Client: The target is a nuclear transport factor 2 family protein from Streptomyces: MSSVDETSAGRLAAAWIDALNRRDLDAALELYAHDAVITSDGIGRLVPGSGGVLRGREALRDYWKAALEQFPDTRFTCTSVYAGHEAVLIHYHNEKGLEIGEFLALRDGLVIQAHGTRRVKPEPLPSRTSQGSETENAGRDRPLRIHR

The starting minibinder is: MEEEIIEISEEEIEGLSYEEALDLLMESGIIEGEPGDDEEFIEALERVQKGSPKKFFFSTDLIRVYLRQMPPSEREEAKRAILLEVIRELRER

Co-folded model of the target and the binder:
Amino acid sequence: MSSVDETSAGRLAAAWIDALNRRDLDAALELYAHDAVITSDGIGRLVPGSGGVLRGREALRDYWKAALEQFPDTRFTCTSVYAGHEAVLIHYHNEKGLEIGEFLALRDGLVIQAHGTRRVKPEPLPSRTSQGSETENAGRDRPLRIHR
Amino acid sequence: MEEEIIEISEEEIEGLSYEEALDLLMESGIIEGEPGDDEEFIEALERVQKGSPKKFFFSTDLIRVYLRQMPPSEREEAKRAILLEVIRELRER
């Protein structure tokens, strides 16, 4: 089974979002292989020195517990789901509008790798109408704002 | 020291040794004294978190787990990375 069908991708995304919104960490962890590898900016900030990487279900449980306790208003809303070869990408936003792409690599229906990414603005394309907007961003957005 | 603004570039932060980062935080009043071992380092971070009106992003519970699991030879670099992140958060405030 190489390509994840639409129903399976949709169910995985719904289960992932719903479990975390309910703080049901057991339900969330059941989606993962025991030896899964997880990365994100949030991991790197919550556990500086980790290099932004967690290994295994127990590390992930500890991370989610600490993150949700530290940021109790956290709530995720799924906006879209992408399915591919043994992979699912969940696009969602949190309660503050931070947009995240959660990439999930699968093996035997379980997540073996997960990579949380944040939405950033692409480099402007060369265009005669888009010039001169650089100063608009200079004082407002810090380069490394990360998911809380 | 709650409203201290640290003006330091990302390149300058990345260049700090563990000792330099620690000295900066002690001079800023964020860390009270030089920790003598890994447990004192974790306790110092706990005091930083408890003494700050705005919570730092890091988790001392998780740092403890991670630091204890890594080989001793890697711990100073991990501790350096932790102090650099504290400095980055202070710069953001």
């Amino acid at each position: 089974m190489s390509s994840v069908d639409e129903t399976s991708a949709g169910r995985l995304a719904a289960a992932w979002i719903d479990a975390l919104n309910r703080r049901d960490l057991d339900a969330a962890l059941e989606l993962y292989a025991h030896d899964a590898v997880i990365t994100s900016d949030g991991i790197g900030r919550l556990v500086p020195g980790s290099g932004g990487v967690l290994r295994g279900r127990e590390a992930l449980r500890d991370y989610w517990k600490a993150a949700l306790e530290q940021f109790p208003d956290t709530r995720f809303t799924c906006t879209s789901v992408y399915a591919g070869h043994e992979a699912v990408l969940i696009h969602y936003h949190n309660e503050k509008g931070l947009e995240i792409g959660e990439f999930l690599a699968l093996r035997d229906g379980l997540v073996i790798q997960a990579h949380g990414t944040r939405r950033v603005k692409p480099e402007p394309l060369p265009s005669r109408t888009s010039q001169g907007s650089e100063t608009e961003n200079a004082g407002r957005d810090r380069p490394l704002r990360i998911h809380r | 020291m709650e409203e201290e603004i640290i003006e330091i570039s990302e390149e300058e932060i990345e260049g700090l040794s563990y000792e330099e980062a620690l000295d900066l935080l002690m001079e800023s009043g964020i860390i009270e004294g030089e920790p003598g071992d890994d447990e004192e380092f974790i306790e110092a971070l706990e005091r930083v978190q408890k003494g700050s009106p705005k919570k730092f992003f890091f988790s001392t519970d998780l740092i403890r787990v991670y630091l204890r699991q890594m080989p001793p030879s890697e711990r100073e670099e991990a501790k350096r990375a932790i102090l650099l992140e504290v400095i980055r958060e202070l710069r953001e405030r």

Consultant: Every structure and outcome here is a model's prediction, with no binding measured.

Client: The first trial makes binder mutations F56Y, F57Y and E92R. F56 and F57 form backbone hydrogen bonds to target Q70, F57 rests against R45, L46 and F71, and E92 pairs with R45. What is the predicted effect on binding?

Consultant: Decline. No reliable pose emerges. Replacing a salt bridge with two facing arginines may cause repulsion, though the tyrosines could also contribute.

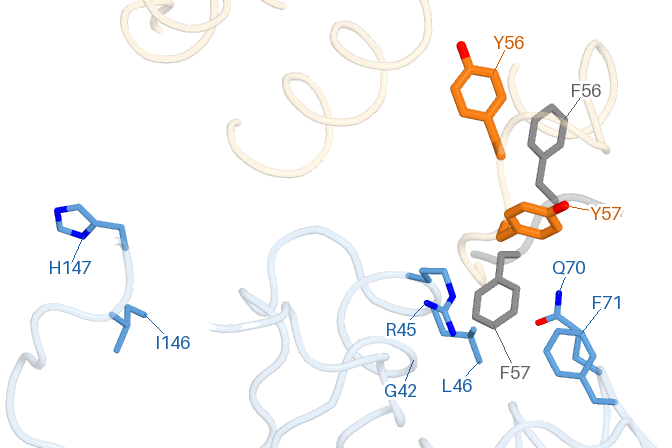
F56Y and F57Y near target R45, L46, Q70 and F71, with old side chains gray, new ones orange and target residues blue. Throughout, dashed lines are the polar contacts of just the one model drawn; some don't hold up in repeat predictions, and the text doesn't count them.

Client: Take F57L, S59N and V65S. Besides F57's contacts, loop residue S59 bonds backbone to backbone with target L46, while V65 in helix 4 has no steady partner. Does the modelled complex tighten or loosen?

Consultant: It tightens, making this the parent sequence. L57 retains target R45 and Q70, N59 keeps L46 and adds a hydrogen bond to Q70, and S65 bonds to D62. These polar additions may outweigh the contacts lost at binder K55, F56 and E85.

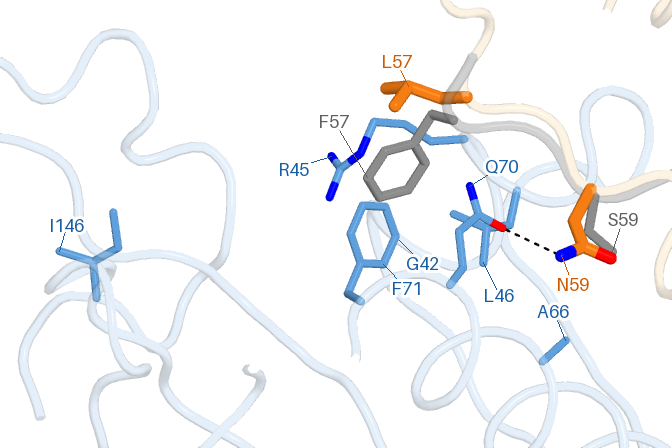
F57L and S59N beside target R45, L46, Q70 and F71.

Client: What about L62F, Y66F and I82F? Binder L62 nestles among target L46, V47, D62, Y63 and A66. Y66 touches target V47, G49 and S50, hydrogen bonding to G49's backbone, and I82 meets P48. Is predicted binding more or less avid?

Consultant: Far less avid, with no dependable placement. The larger rings at 62 and 82 may crowd the interface.

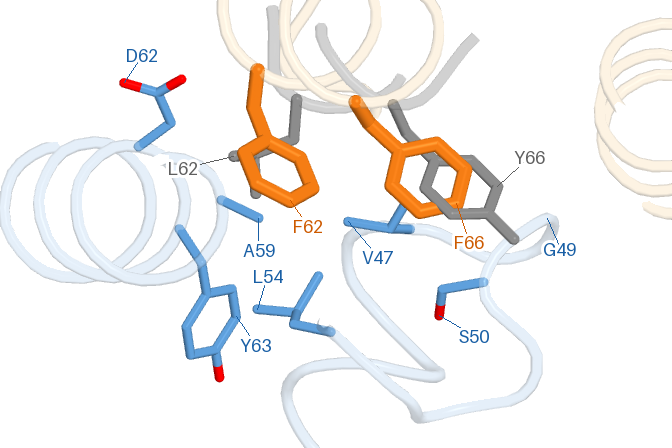
L62F and Y66F near target V47, G49, S50, D62 and Y63.

Client: Binder loop residue F58 lies against target P48. Does F58E outperform the parent sequence in predicted binding?

Consultant: No, it underperforms badly, and the model cannot place it with confidence. Aromatic rings stack well on proline, and a charged glutamate probably cannot replace that contact.

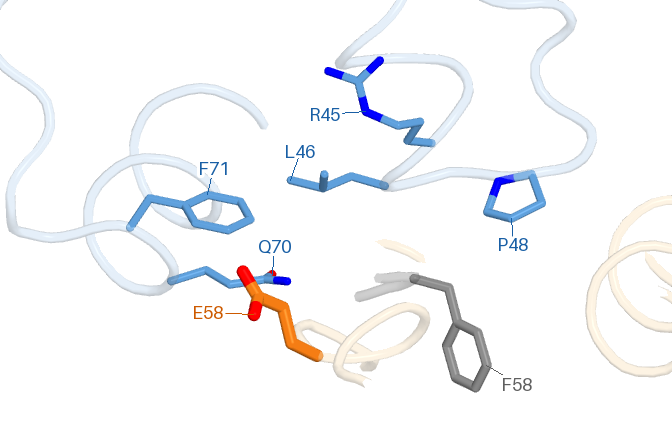
F58E near target L46 and P48, overlaid on the parent sequence's pose.

Client: Consider N59F, L62F and A81M. N59 holds target L46 and Q70, L62 sits by V47 and Y63, and A81 grazes G49. Is complex formation predicted to be favoured or disfavoured?

Consultant: Strongly disfavoured, without a convincing pose. All three add bulk, and phenylalanine cannot make N59's side-chain hydrogen bond, so either could matter.

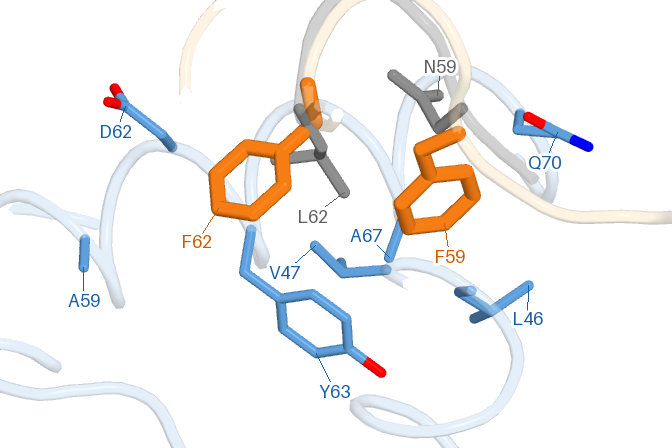
N59F and L62F near target L46, V47, Y63 and Q70.

Client: Would F58P, replacing the ring against target P48, be worth keeping?

Consultant: No, predicted binding declines sharply and the pose becomes uncertain. Proline offers less surface and restricts the backbone, perhaps disturbing binder N59's neighbouring bond to target L46.

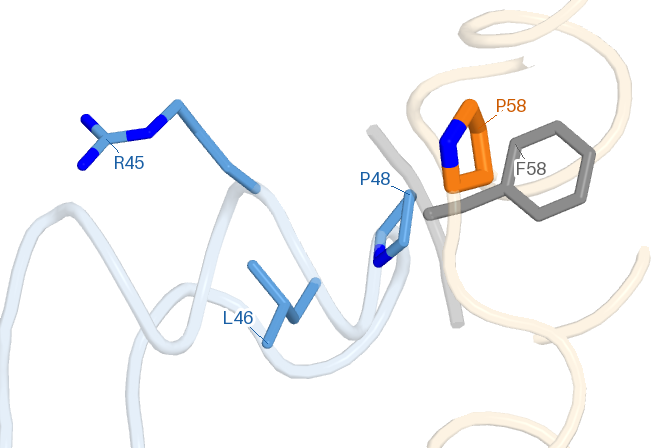
F58P near target R45, L46 and P48, overlaid on the parent sequence's pose.

Client: This trial combines Y66D, I82M and E85A. Y66 covers target V47, G49 and S50, while I82 and E85 in helix 5 touch P48. How would you sum up the predicted change in binding?

Consultant: Essentially none, so the parent sequence stays. D66 still touches target V47 and bonds to S50's backbone, M82 and A85 retain P48, and G49 gains contacts from helix 5. Binder I6 also reaches target I146. Gains and losses may cancel.

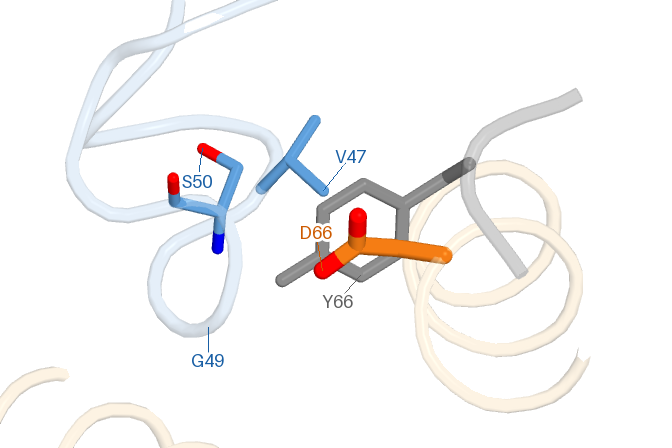
Y66D beside target V47, G49 and S50.

Client: Y66L alone removes the hydroxyl-bearing ring that bonds to target G49's backbone. Does that tighten or loosen the modelled complex?

Consultant: It tightens it greatly and becomes the parent sequence. L66 still contacts target V47, G49 and S50, although the hydrogen bond goes, as does binder L62's contact with L46. The contacts alone don't explain the gain; a compact hydrophobic side chain may fit this target loop better.

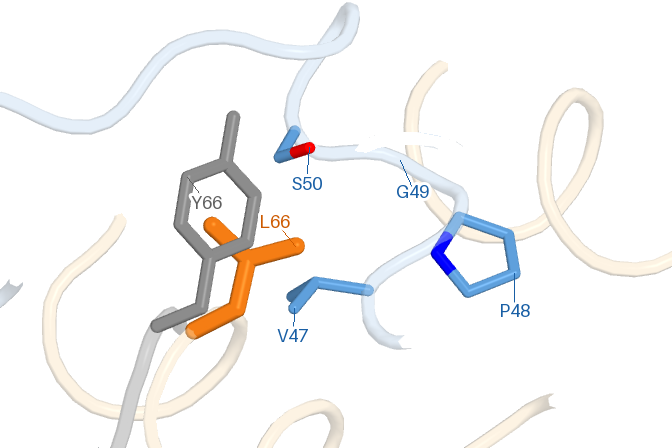
Y66L against target V47, P48, G49 and S50.

Client: Now take L62I, I82V and E85Q. L62 contacts target V47, D62, Y63 and A66, and the other two flank P48. How does predicted avidity compare?

Consultant: It is much lower, and no pose is trustworthy. The mutations look conservative, but isoleucine branches closer to the backbone and valine shortens the reach, possibly spoiling a close fit.

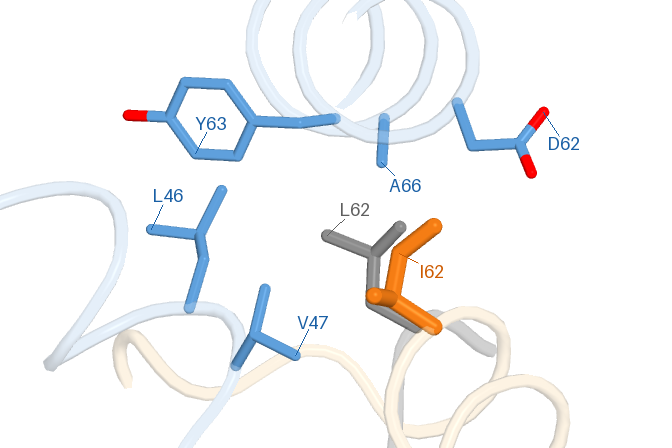
L62I near target V47, D62, Y63 and A66.

Client: With L57D, F58L and E85N, L57 currently touches target R45 and F71 and bonds to Q70, while F58 and E85 meet P48. Does the variant outperform in the model?

Consultant: No, it falls far short, lacking a reliable pose. Losing the aromatic ring fits the other results at 58, though aspartate beside target F71 may also be costly.

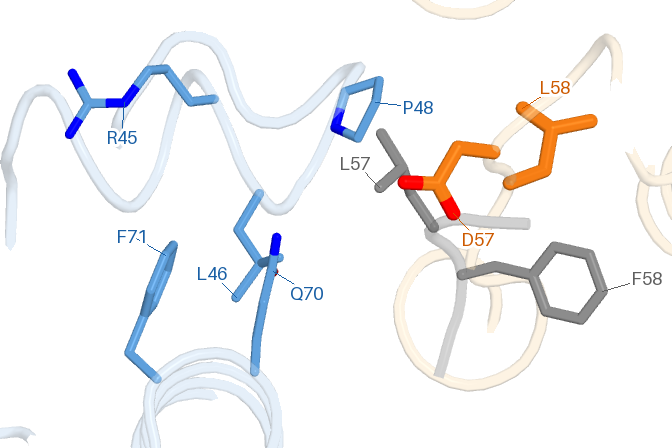
L57D and F58L near target R45, P48, Q70 and F71.

Client: What of E34P, A78T and A81R? Loop residue E34 has no steady partner, A78 skims target G49, and A81 skims P48 and G49. Do they favour the predicted complex?

Consultant: They strongly disfavour it. T78 presses on target G49, R81 only brushes it, and P34 stays off the interface. Binder E10 gains a backbone bond to target R140, but L66 loses S50. Helix 5 may be nudging the target's loop, though these shifts hardly explain so large a drop.

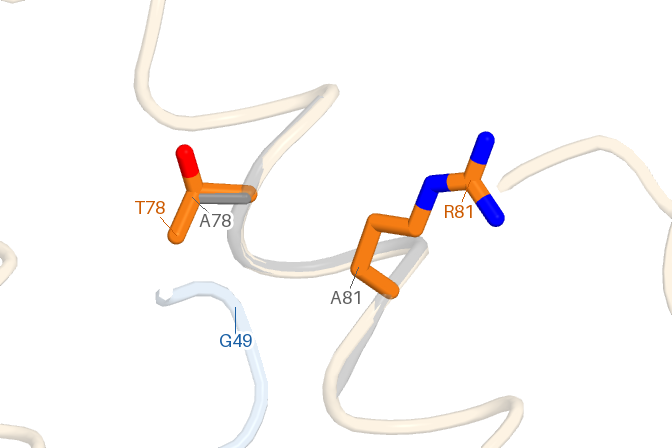
A78T and A81R near target G49, with the previous binder overlaid on the new pose.

Client: M26 in binder helix 2 has no steady target contact. Is M26I worth adopting?

Consultant: Not especially; predicted binding barely changes, so it is left out. I26 makes no steady contact either, which probably explains the indifference.

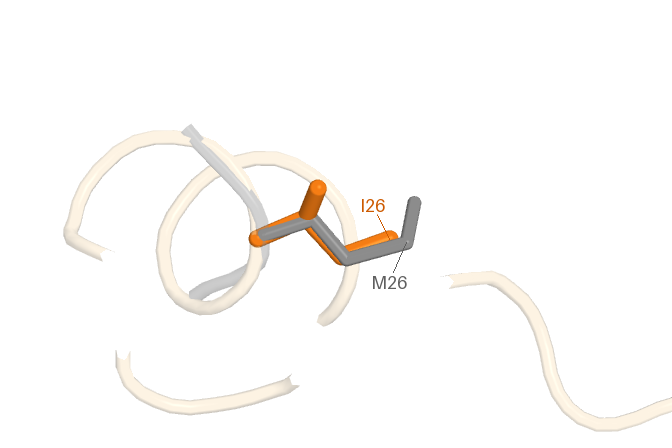
M26I, with no target residue close enough to draw.

Client: Consider L62I, S65A and E85D. L62 lies among target V47, D62, Y63 and A66, S65 now just brushes D62, and E85 touches P48. What is the predicted binding consequence, briefly?

Consultant: A steep decline. A65 contacts target D62, D85 bonds to G49's backbone and F58 gains L46. However, I62 loses target A66, L66 loses G49 and S50, and L57 loses R45. Helix 4 may be seated less well, though no single mutation can be blamed.

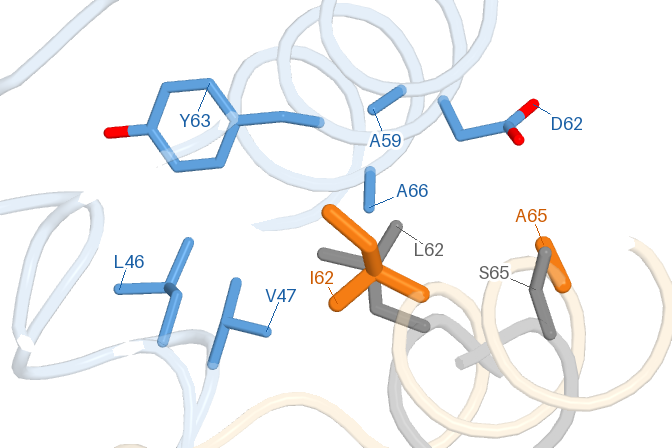
L62I and S65A beside target V47, D62, Y63 and A66.

Client: With binder E10D, Q49K and A81E, the first two positions lack steady contacts, and A81 grazes target P48 and G49. Is the modelled complex tighter or looser?

Consultant: Tighter, and all three enter the parent sequence. E81 settles against target G49, while D10 brushes R140 and K49 brushes Q70. Aspartate near arginine may help electrostatically, but these modest contacts don't reveal which mutation matters.

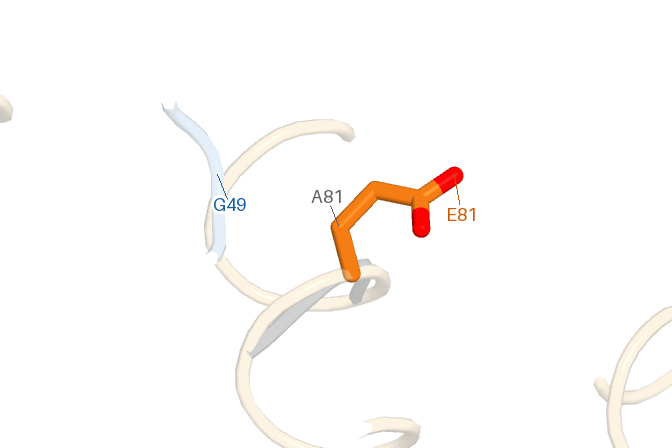
A81E near target G49, with the previous binder overlaid on the new pose.

Client: Take I5P, E7L and F58S. I5 touches target R145 and bonds backbone to backbone with I146, E7 meets P143, and F58 covers P48. Should we expect more or less avid binding?

Consultant: Far less avid, with no credible pose. Serine removes the ring again, and proline lacks a backbone NH, which could disrupt the pairing with target I146.

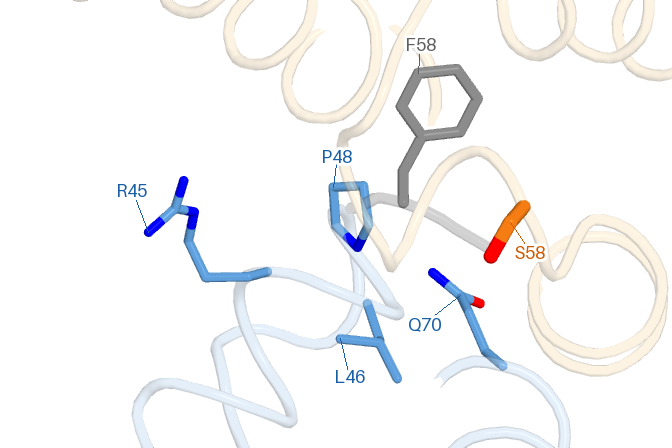
F58S near target L46 and P48, overlaid on the parent sequence's pose.

Client: What about E7D, L57K and I82H? E7 touches target P143, L57 contacts R45, Q70 and F71, and I82 meets P48. Does this outperform the parent sequence in predicted binding?

Consultant: No, it underperforms by a wide margin. H82 gains target V47 and a bond to G49's backbone, but D7 loses P143 and K57 loses F71. The salt bridges from binder E85 and E92 to target R45 also vanish, perhaps because lysine brings a competing positive charge.

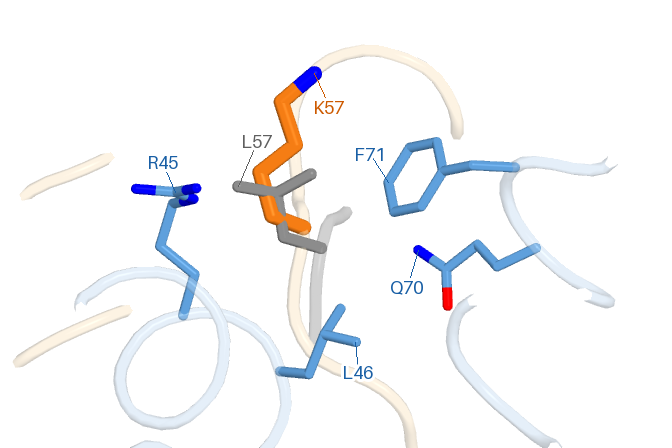
L57K beside target R45, L46, Q70 and F71.

Client: Which design is best overall?

Consultant: The one carrying E10D, Q49K, F57L, S59N, V65S, Y66L and A81E, with a confidently modelled interface and far better predicted binding than the start: MEEEIIEISDEEIEGLSYEEALDLLMESGIIEGEPGDDEEFIEALERVKKGSPKKFLFNTDLIRSLLRQMPPSEREEAKREILLEVIRELRER

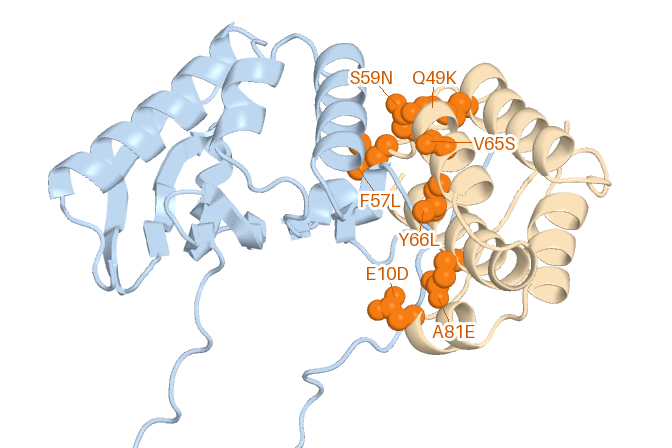
The final complex, with the target pale blue, the binder pale orange and side chains differing from the start as orange spheres.

Client: What does this target want from a binder?

Consultant: The predictions favour hydrophobic cover over the target's R45 to S50 stretch. Binder F58, I63 and I82 surround target P48, leucine at 62 lies against V47 and Y63, and leucine at 66, the clearest single gain, covers V47, G49 and S50.

Polar anchors border that patch. Binder N59 bonds to target L46 and Q70, L57 adds a backbone bond to Q70, and E85 and E92 pair with R45. Binder residues 5 to 7 lie along the target's tail, from P143 to I146.

Above all, the predictions favour keeping the aromatic ring at 58. They also argue against reshaping L62, putting charge at 57, or placing positive residues near target R45, although those lessons come from combined mutations.